# Shaping a minibinder against a dienelactone hydrolase family protein

A single tryptophan, set in a loop between a glycine and a lysine, is the landmark of this site on a dienelactone hydrolase family protein from Flavobacteriia. The binder is a helical miniprotein of 63 residues. All structures and binding effects here are predictions from evaluating computer-built complexes, and none is measured.

Target sequence: MRTFILLLICIGCSFGSFGQKIERHLKEAAYPYYLYLPHDSILNSHPPVMVFLHGKSLSGSNLENLKKYGVMSEIIKGRHFPAIVIAPQTNNGWKPESIKEVLDQVRAKYPSDSTRLYVIGMSMGGYGTINFTGTYPDIVAGAVAMCGGGDVRLAEGLSKVPLWIRHGNKDYVVPVSESQKVVNAIKKYTTDNLTFTIDKGLDHGDMERFFRGTEVYDWLFGKKK

Starting binder: MTIEQVIFKYGMIGLDPDFNQEYMISELLEAGASKEEIKKLIEENPEFFGDNKEKMLEELEKA

Predicted structure:
């Protein structure tokens, strides 16, 4: 019989790690990914999860590309998130089931609050955000899709999720009509959870500015299943 | 969308036989591409269409 484990209740519970960290995961799932882990006090409290889906320009086999803009750029610049952040990389567009595989792998290792899963992306990642959210509406607490579109057949599921769709009216790469089609399909069910913003004067690339602010993150982190 | 915008969209998001393949044909037609122009696009871009080529040509015939 092995007697073990001294449970220390100590005043120095603040002696734990105070640093966030970034992990690189290259071969363990359908996509390679960066994993941002918040400070231990947050990490050990069943934090929310935020998934960042990058645009086309960050595609490839070099995970460092994810540092160029978006959520990973903000993390590299020193921004803190009160969440586990998953930033997968695709070479061939976003498949909902492959994103789900990455999410499930991370959640198997790091306990999280299953009522607070968030998804954010722009351009190709905007399409990925809509399609993932519409495929798995029961697990997504909130999503922000920027300058993209998505599969309108998913509209019933999308109508059940707090969803913020944003698009610039000067976008000639992905016209605002791509988002409008998704919005119109959701309207056939309900708009109770839908926010649609047409950003006047902004083009396709201008939408990346919203990763540098607080508004979309404050909105996301306020949502719960 | 213009024909060029539709081509750019699918080059950006990728072609998925289970998800969006049939939409690309209809979007090209709505953008004003002829069936002959779409057939030429599919036949001249085997690296993009890959194993989907024959099925897309069949769907085009029906459209």
């Amino acid at each position: 019989m092995r007697t073990f484990i001294l449970l220390l209740i100590c005043i120095g519970c603040s002696f734990g790690s105070f640093g966030q960290k970034i992990e690189r995961h290259l071969k363990e799932a359908a996509y390679p990914y960066y994993l941002y882990l918040p400070h231990d006090s947050i990490l050990n409290s069943h934090p929310p999860v935020m998934v960042f889906l990058h645009g086309k320009s960050l595609s490839g086999s070099n995970l460092e590309n994810l540092k160029k803009y978006g959520v990973m750029s903000e993390i590299i610049k020193g921004r803190h998130f009160p969440a586990i952040v998953i930033a997968p990389q695709t070479n061939n567009g976003w498949k909902p089931e492959s994103i789900k595989e990455v999410l499930d792998q991370v959640r198997a290792k790091y306990p999280s609050d299953s009522t607070r899963l968030y998804v954010i992306g722009m351009s190709m990642g905007g399409y990925g955000t809509i399609n993932f959210t519409g495929t798995y509406p029961d697990i997504v607490a909130g999503a922000v899709a920027m300058c993209g579109g998505g599969d309108v057949r998913l509209a019933e599921g999308l109508s059940k999720v707090p969803l913020w769709i944003r698009h610039g009216n000067k976008d000639y790469v992905v016209p605002v009509s791509e988002s409008q089609k998704v919005v119109n399909a959701i309207k056939k069910y309900t708009t109770d959870n839908l926010t649609f913003t047409i950003d006047k004067g902004l083009d396709h690339g201008d939408m990346e500015r919203f990763f540098r602010g607080t508004e979309v993150y404050d909105w996301l982190f306020g949502k719960k299943k | 969308m213009t024909i060029e915008q539709v081509i750019f969209k699918y080059g950006m998001i990728g072609l998925d036989p289970d998800f969006n393949q049939e939409y690309m044909i209809s979007e090209l037609l709505e953008a004003g591409a002829s069936k002959e122009e779409i057939k030429k696009l599919i036949e001249e871009n085997p690296e993009f269409f890959g194993d989907n080529k024959e099925k897309m040509l069949e769907e085009l015939e029906k459209a």

Each mutant is made from the running best and compared with it. Replacements are always in the binder, which starts without a reliably modelled position on the target.

## 1. Positions 5, 16, 18 and 19

With aspartate in place of Gln5, leucine in place of Asp16, serine in place of Asp18 and tyrosine in place of Phe19, computed binding goes down. The replacements span helix 1, helix 2 and the loop between them. Neither design docks convincingly, so contacts cannot explain the loss, and the start remains the running best.

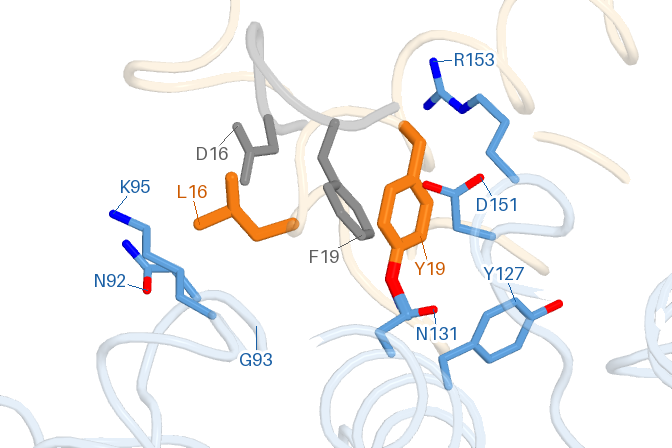
Tyrosine in place of Phe19 and leucine in place of Asp16, with old side chains gray, new ones orange, and target residues including Asn92, Lys95 and Asp151 blue. Here and below, any dashes link polar atoms that lie close in one sampled model; the description keeps to bonds found in a majority of the models.

## 2. Position 16

A mutant with glycine in place of Asp16 is predicted to bind worse. Glycine removes a charge and generally loosens a loop, but without a dependable pose the cause stays open. Aspartate is retained.

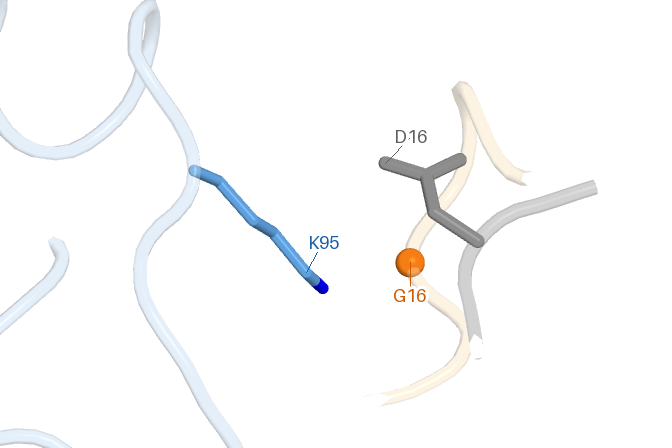
Glycine in place of Asp16, beside target Lys95.

## 3. Positions 11, 15 and 17

This mutant has aspartate in place of Gly11, isoleucine in place of Leu15 and threonine in place of Pro17. Computed binding goes up, and all three are carried forward.

The binder now has a credible pose. Asp11, in helix 1, forms a salt bridge and a backbone hydrogen bond with target Lys56, while loop residues Ile15 and Thr17 make no lasting contact. The new charge pair is a plausible cause, although a reshaped loop could also contribute.

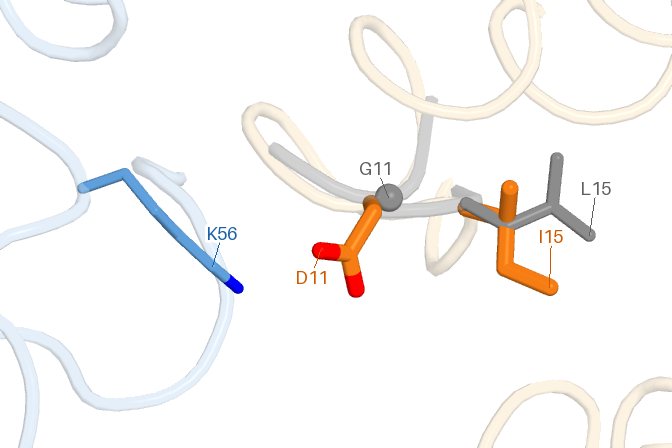
Aspartate in place of Gly11 and isoleucine in place of Leu15, with target Lys56.

## 4. Positions 5, 13 and 16

Leucine in place of Gln5 comes with glutamate in place of both Ile13 and Asp16. The mutant is predicted to bind far worse and is dropped.

In the running best, Gln5 hydrogen-bonds to the backbone of target Tyr172, and Ile13 rests against target Tyr127. Asp16 hydrogen-bonds to target Asn92 and pairs with target Lys95. The mutant has no reliable pose. A carboxylate probably suits the tyrosine ring less well than isoleucine does, but three contacting residues change at once.

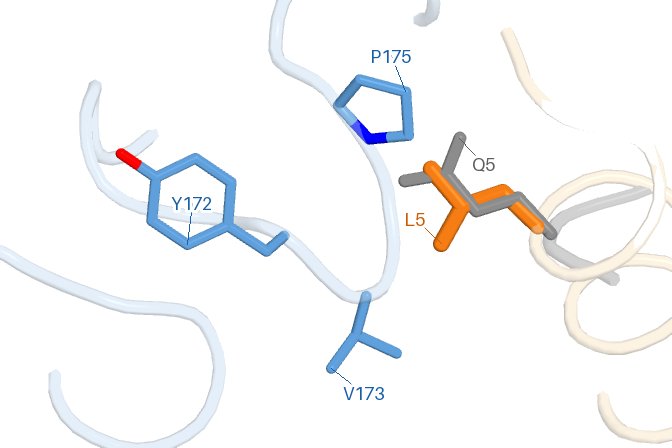
Leucine in place of Gln5, overlaid on the earlier pose near target Tyr172, Val173 and Pro175.

## 5. Positions 5, 11, 12 and 19

Here glutamate stands in place of both Gln5 and Asp11, asparagine in place of Met12 and tryptophan in place of Phe19. Computed binding is about the same, so the running best stays.

Glu5 loses the hydrogen bond to target Tyr172, and Glu11 only grazes target Lys56. Met12 lies against target Lys56, Met124 and Tyr127, whereas Asn12 meets Val173. Phe19 covers target Asp151 and Arg153, while the larger Trp19 reaches Tyr127, Asn131, Gly150 and Asp151. Elsewhere, backbone hydrogen bonds to target Asn92 appear as binder Met1 and Lys9 lose packing, so gains and losses may cancel.

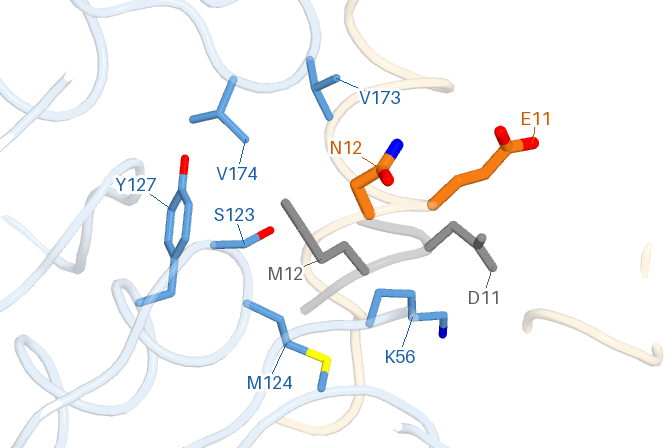
Asparagine in place of Met12 and glutamate in place of Asp11, with target Lys56, Met124, Tyr127 and Val173.

## 6. Positions 9, 12, 14 and 19

With asparagine in place of Lys9, serine in place of both Met12 and Gly14, and glutamate in place of Phe19, computed binding goes down sharply. None is kept.

The binder no longer docks reliably. It gives up the Lys9 charge that pairs with target Glu178, the nonpolar bulk of Met12 and Phe19, and a flexible loop glycine beside target Asn92. Any of these could matter.

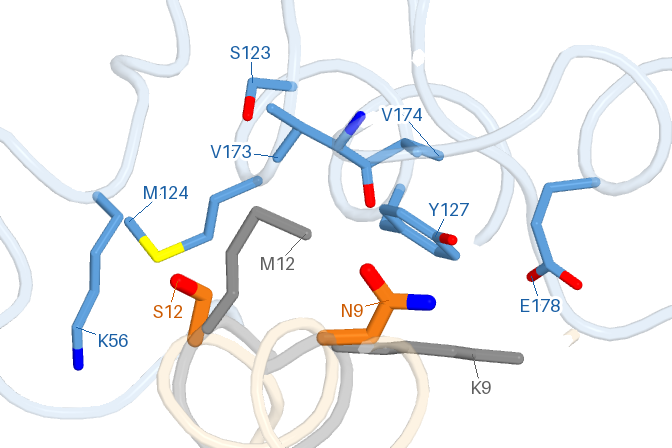
Serine in place of Met12 and asparagine in place of Lys9, overlaid on the earlier pose near target Met124, Tyr127 and Glu178.

## 7. Position 9

Given only arginine in place of Lys9, the binder is predicted to bind far worse. From helix 1, the lysine lies against target Tyr127 and forms a salt bridge with Glu178, while the arginine mutant has no trustworthy pose. Both side chains are positive, which suggests that the broad guanidinium group fits less well than lysine's compact tip. Lysine stays.

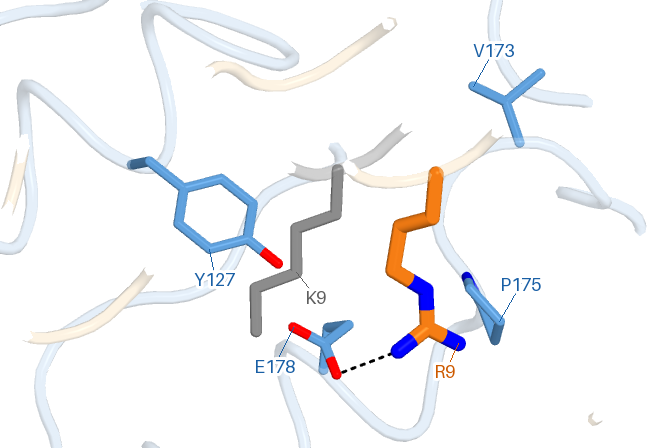
Arginine in place of Lys9, with target Tyr127, Val173, Pro175 and Glu178.

## 8. Position 8

With lysine in place of Phe8, computed binding goes up, giving a new running best.

The phenylalanine, in helix 1, touches target Val173, but the lysine has no regular partner. Binder Met12 now meets Val173, and Ile15 and Asp16 make backbone-to-backbone hydrogen bonds with target Asn92, while Met1 and Gln5 lose contacts. The benefit seems indirect: removing the ring may let the binder settle against the Asn92 loop.

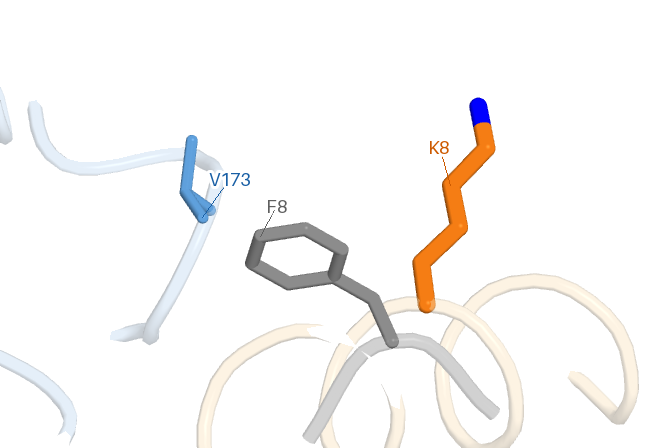
Lysine in place of Phe8, beside target Val173.

## 9. Positions 11, 19, 22 and 48

This mutant carries glutamate in place of Asp11, serine in place of Phe19, glutamine in place of Glu22 and threonine in place of Phe48. It is predicted to bind far worse and is set aside.

Each original residue has a target partner: Asp11 pairs with Lys56, Phe19 lies on Asp151, Glu22 pairs with Arg153, and Phe48, in a loop, holds Asn92 through packing and a backbone hydrogen bond. Changing all four leaves the pose uncertain, and no single replacement can be blamed.

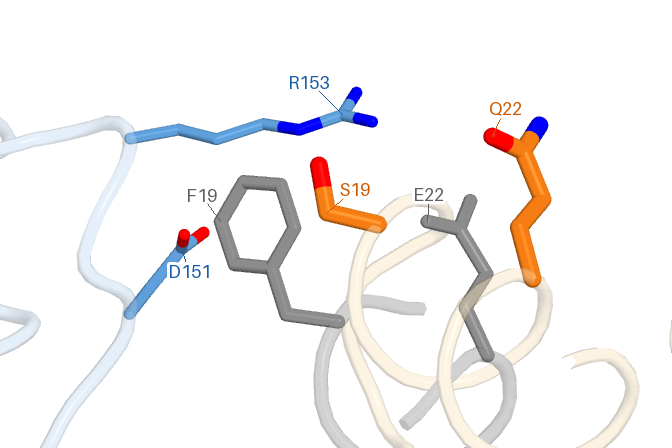
Serine in place of Phe19 and glutamine in place of Glu22, with target Asp151 and Arg153.

## 10. Position 20

Methionine in place of Asn20 sends computed binding up and is kept. The asparagine, in helix 2, has no persistent contact, whereas methionine reaches target Tyr127. A flexible, sulfur-containing side chain suits an aromatic ring, and this gain apparently outweighs the lost contact between binder Met12 and target Lys56.

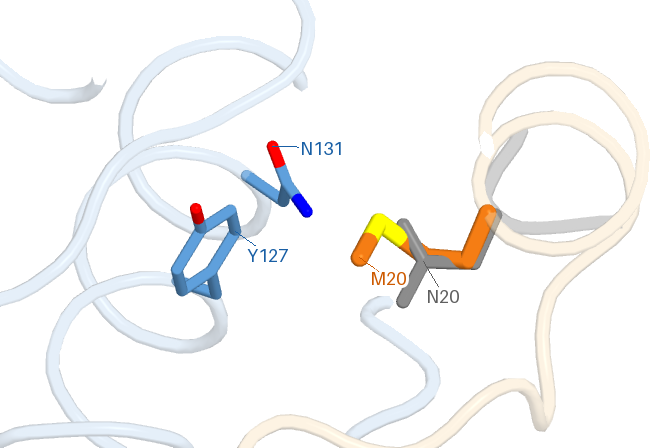
Methionine in place of Asn20, with target Tyr127 and Asn131.

## 11. Position 11

Proline in place of Asp11 sends computed binding steeply down and is not kept. In the running best, Asp11 makes a backbone hydrogen bond to target Lys56, but the mutant cannot be placed with confidence. Proline removes the charge, lacks an amide hydrogen and restricts the backbone, so it may distort this part of helix 1.

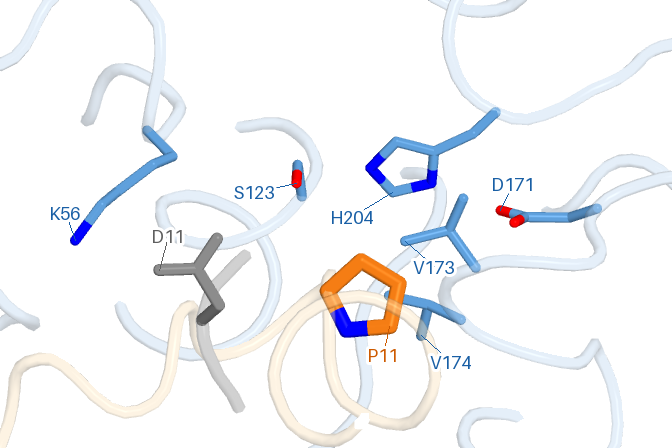
Proline in place of Asp11, overlaid on the earlier pose near target Lys56, Ser123, Val173 and His204.

## 12. Positions 12, 23, 27 and 59

Alanine in place of Met12 comes with aspartate in place of both Tyr23 and Glu27, and leucine in place of Glu59. The mutant is predicted to bind better and becomes the running best.

Met12 presses against target Val173 and His204, while the small Ala12 only brushes Lys56, Ser123, Met124 and Val173. Binder Ile13 gains contact with target Met124, perhaps because crowding eases. In helix 2, Asp27 escapes the acidic target Glu178 for now, but Asp23 approaches it and loses the tyrosine's hydrogen bond and packing with target Asp151. Leu59, in helix 4, has no steady partner. A favorable group can thus include a replacement that looks unhelpful.

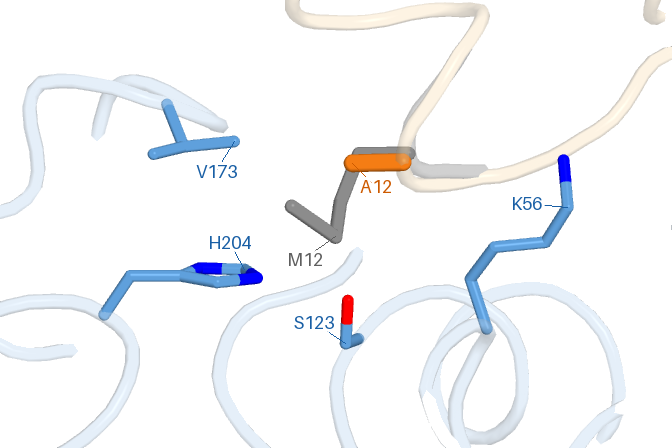
Alanine in place of Met12, with target Lys56, Ser123, Val173 and His204.

## 13. Position 57

With phenylalanine in place of Leu57, computed binding is essentially unchanged. Neither side chain engages the target from helix 4, and the loss of packing between binder Asp16 and target Lys95 has little apparent cost. The running best keeps leucine.

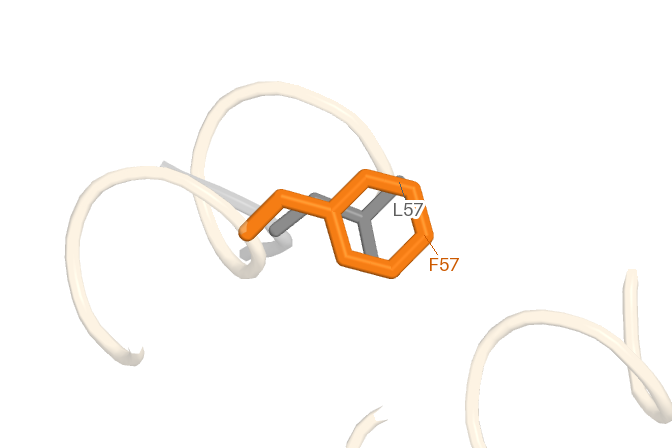
Phenylalanine in place of Leu57, with no target residue near enough to draw.

## 14. Positions 10, 16, 21 and 61

This mutant has methionine in place of Tyr10, glycine in place of Asp16, leucine in place of Gln21 and lysine in place of Glu61. Computed binding goes up, and all four are carried forward.

Only position 16 contacts the target. Asp16 bonds to the backbone of target Asn92 and leans on Asn92, Gly93 and Lys95, whereas Gly16 skims these and Trp94. Binder Thr17 gains target Pro96, Lys9 gains target Val174, and Asp11 recovers its salt bridge, although Ile13 and Ile15 each lose a contact. Glycine may let the loop reseat. Yet it lowers computed binding in mutant 2, so either context matters or its companions supply the gain.

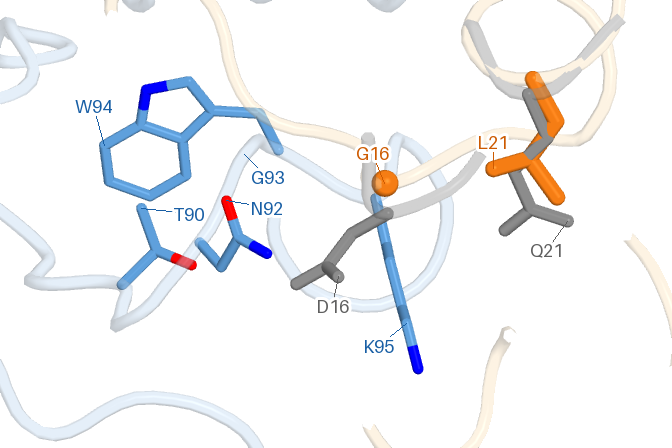
Glycine in place of Asp16 and leucine in place of Gln21, with target Asn92, Gly93, Trp94 and Lys95.

## 15. Positions 9, 12, 15 and 48

With arginine in place of Lys9, leucine in place of both Ala12 and Phe48, and valine in place of Ile15, the binder is predicted to bind far worse. The running best stands.

Arg9 keeps the salt bridge to target Glu178 but loses lysine's packing there and on Val174. Leu12 bears on target Val173, Val15 skims the same loop as Ile15, and Leu48 loses the phenylalanine's hold on target Asn92. The binder shifts, parting Met20 from target Tyr127 and Met1 from target Pro175. New contacts from binder Thr17 and Phe19 apparently do not compensate.

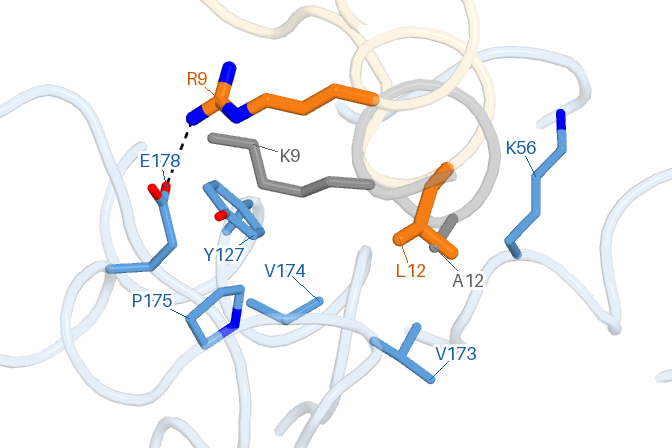
Arginine in place of Lys9 and leucine in place of Ala12, with target Tyr127, Val173, Val174 and Glu178.

## 16. Position 19

Glutamate in place of Phe19 makes computed binding go down. The ring lies over target Gly150 and Asp151. Glutamate touches target Asp151 and Arg153, but sets its negative charge close to the aspartate's, and binder Lys9 loses target Val174. Repulsion and the loss of a flat packing surface are likely causes. Phenylalanine stays.

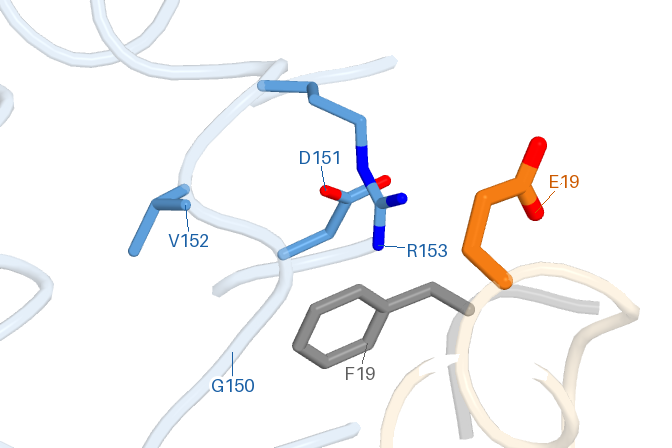
Glutamate in place of Phe19, with target Gly150, Asp151, Val152 and Arg153.

## 17. Positions 16, 17, 19 and 56

Here aspartate stands in place of Gly16, arginine in place of Thr17, tyrosine in place of Phe19 and phenylalanine in place of Met56. The mutant is predicted to bind far worse and is discarded.

Asp16 turns glycine's light touch into a hydrogen bond with the backbone of target Trp94. Arg17 still meets target Pro96, Tyr19 adds a hydrogen bond to target Asn131, and position 56 stays out of contact. Binder Asp27 even gains a salt bridge with target Lys181. Phe48 does lose its backbone hydrogen bond to target Asn92, but the contacts do not readily explain so large a fall.

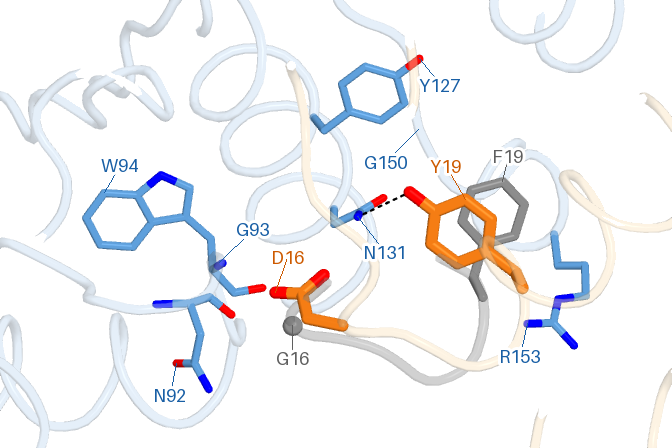
Tyrosine in place of Phe19 and aspartate in place of Gly16, with target Gly93, Trp94, Asn131 and Gly150.

## The resulting design

The overall best is mutant 14, which accumulates the replacements of mutants 3, 8, 10, 12 and 14. It has a confidently modelled interface and is predicted to bind far better than the start.

Final binder: MTIEQVIKKMDAIGIGTDFMLEDMISDLLEAGASKEEIKKLIEENPEFFGDNKEKMLELLKKA

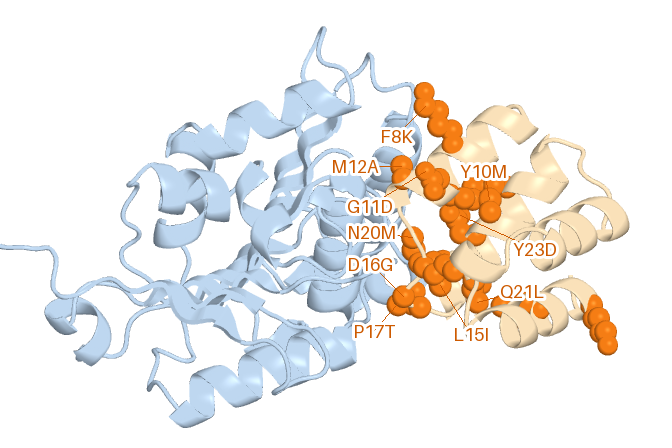
The final complex, with the target pale blue, the binder pale orange and side chains that differ from the start as orange spheres.

## What this target wants from a binder

The predictions favor nonpolar packing combined with matched charges. Binder Ile13 and Met20 lie against target Tyr127, and Phe19 covers target Gly150 and Asp151. Binder Lys9, Asp11 and Glu22 pair with target Glu178, Lys56 and Arg153 respectively. Phe48 holds target Asn92, while Met1 and Thr17 rest on target Pro175 and Pro96.

Single replacements give the clearest predicted preferences: lysine over phenylalanine at 8, lysine over arginine at 9, aspartate over proline at 11, phenylalanine over glutamate at 19, and methionine over asparagine at 20. Small residues at 12 and 16, and the retention of Ile13, Glu22 and Phe48, are favored only through grouped replacements and are less certain.

The predictions argue against proline at 11, an acid facing target Asp151, and treating equal charges as interchangeable at 9. They also warn that added contacts need not raise computed binding. Binder Asp23 and Asp27 both lie near target Glu178 in the final model, a possible repulsion that no mutant tests in isolation.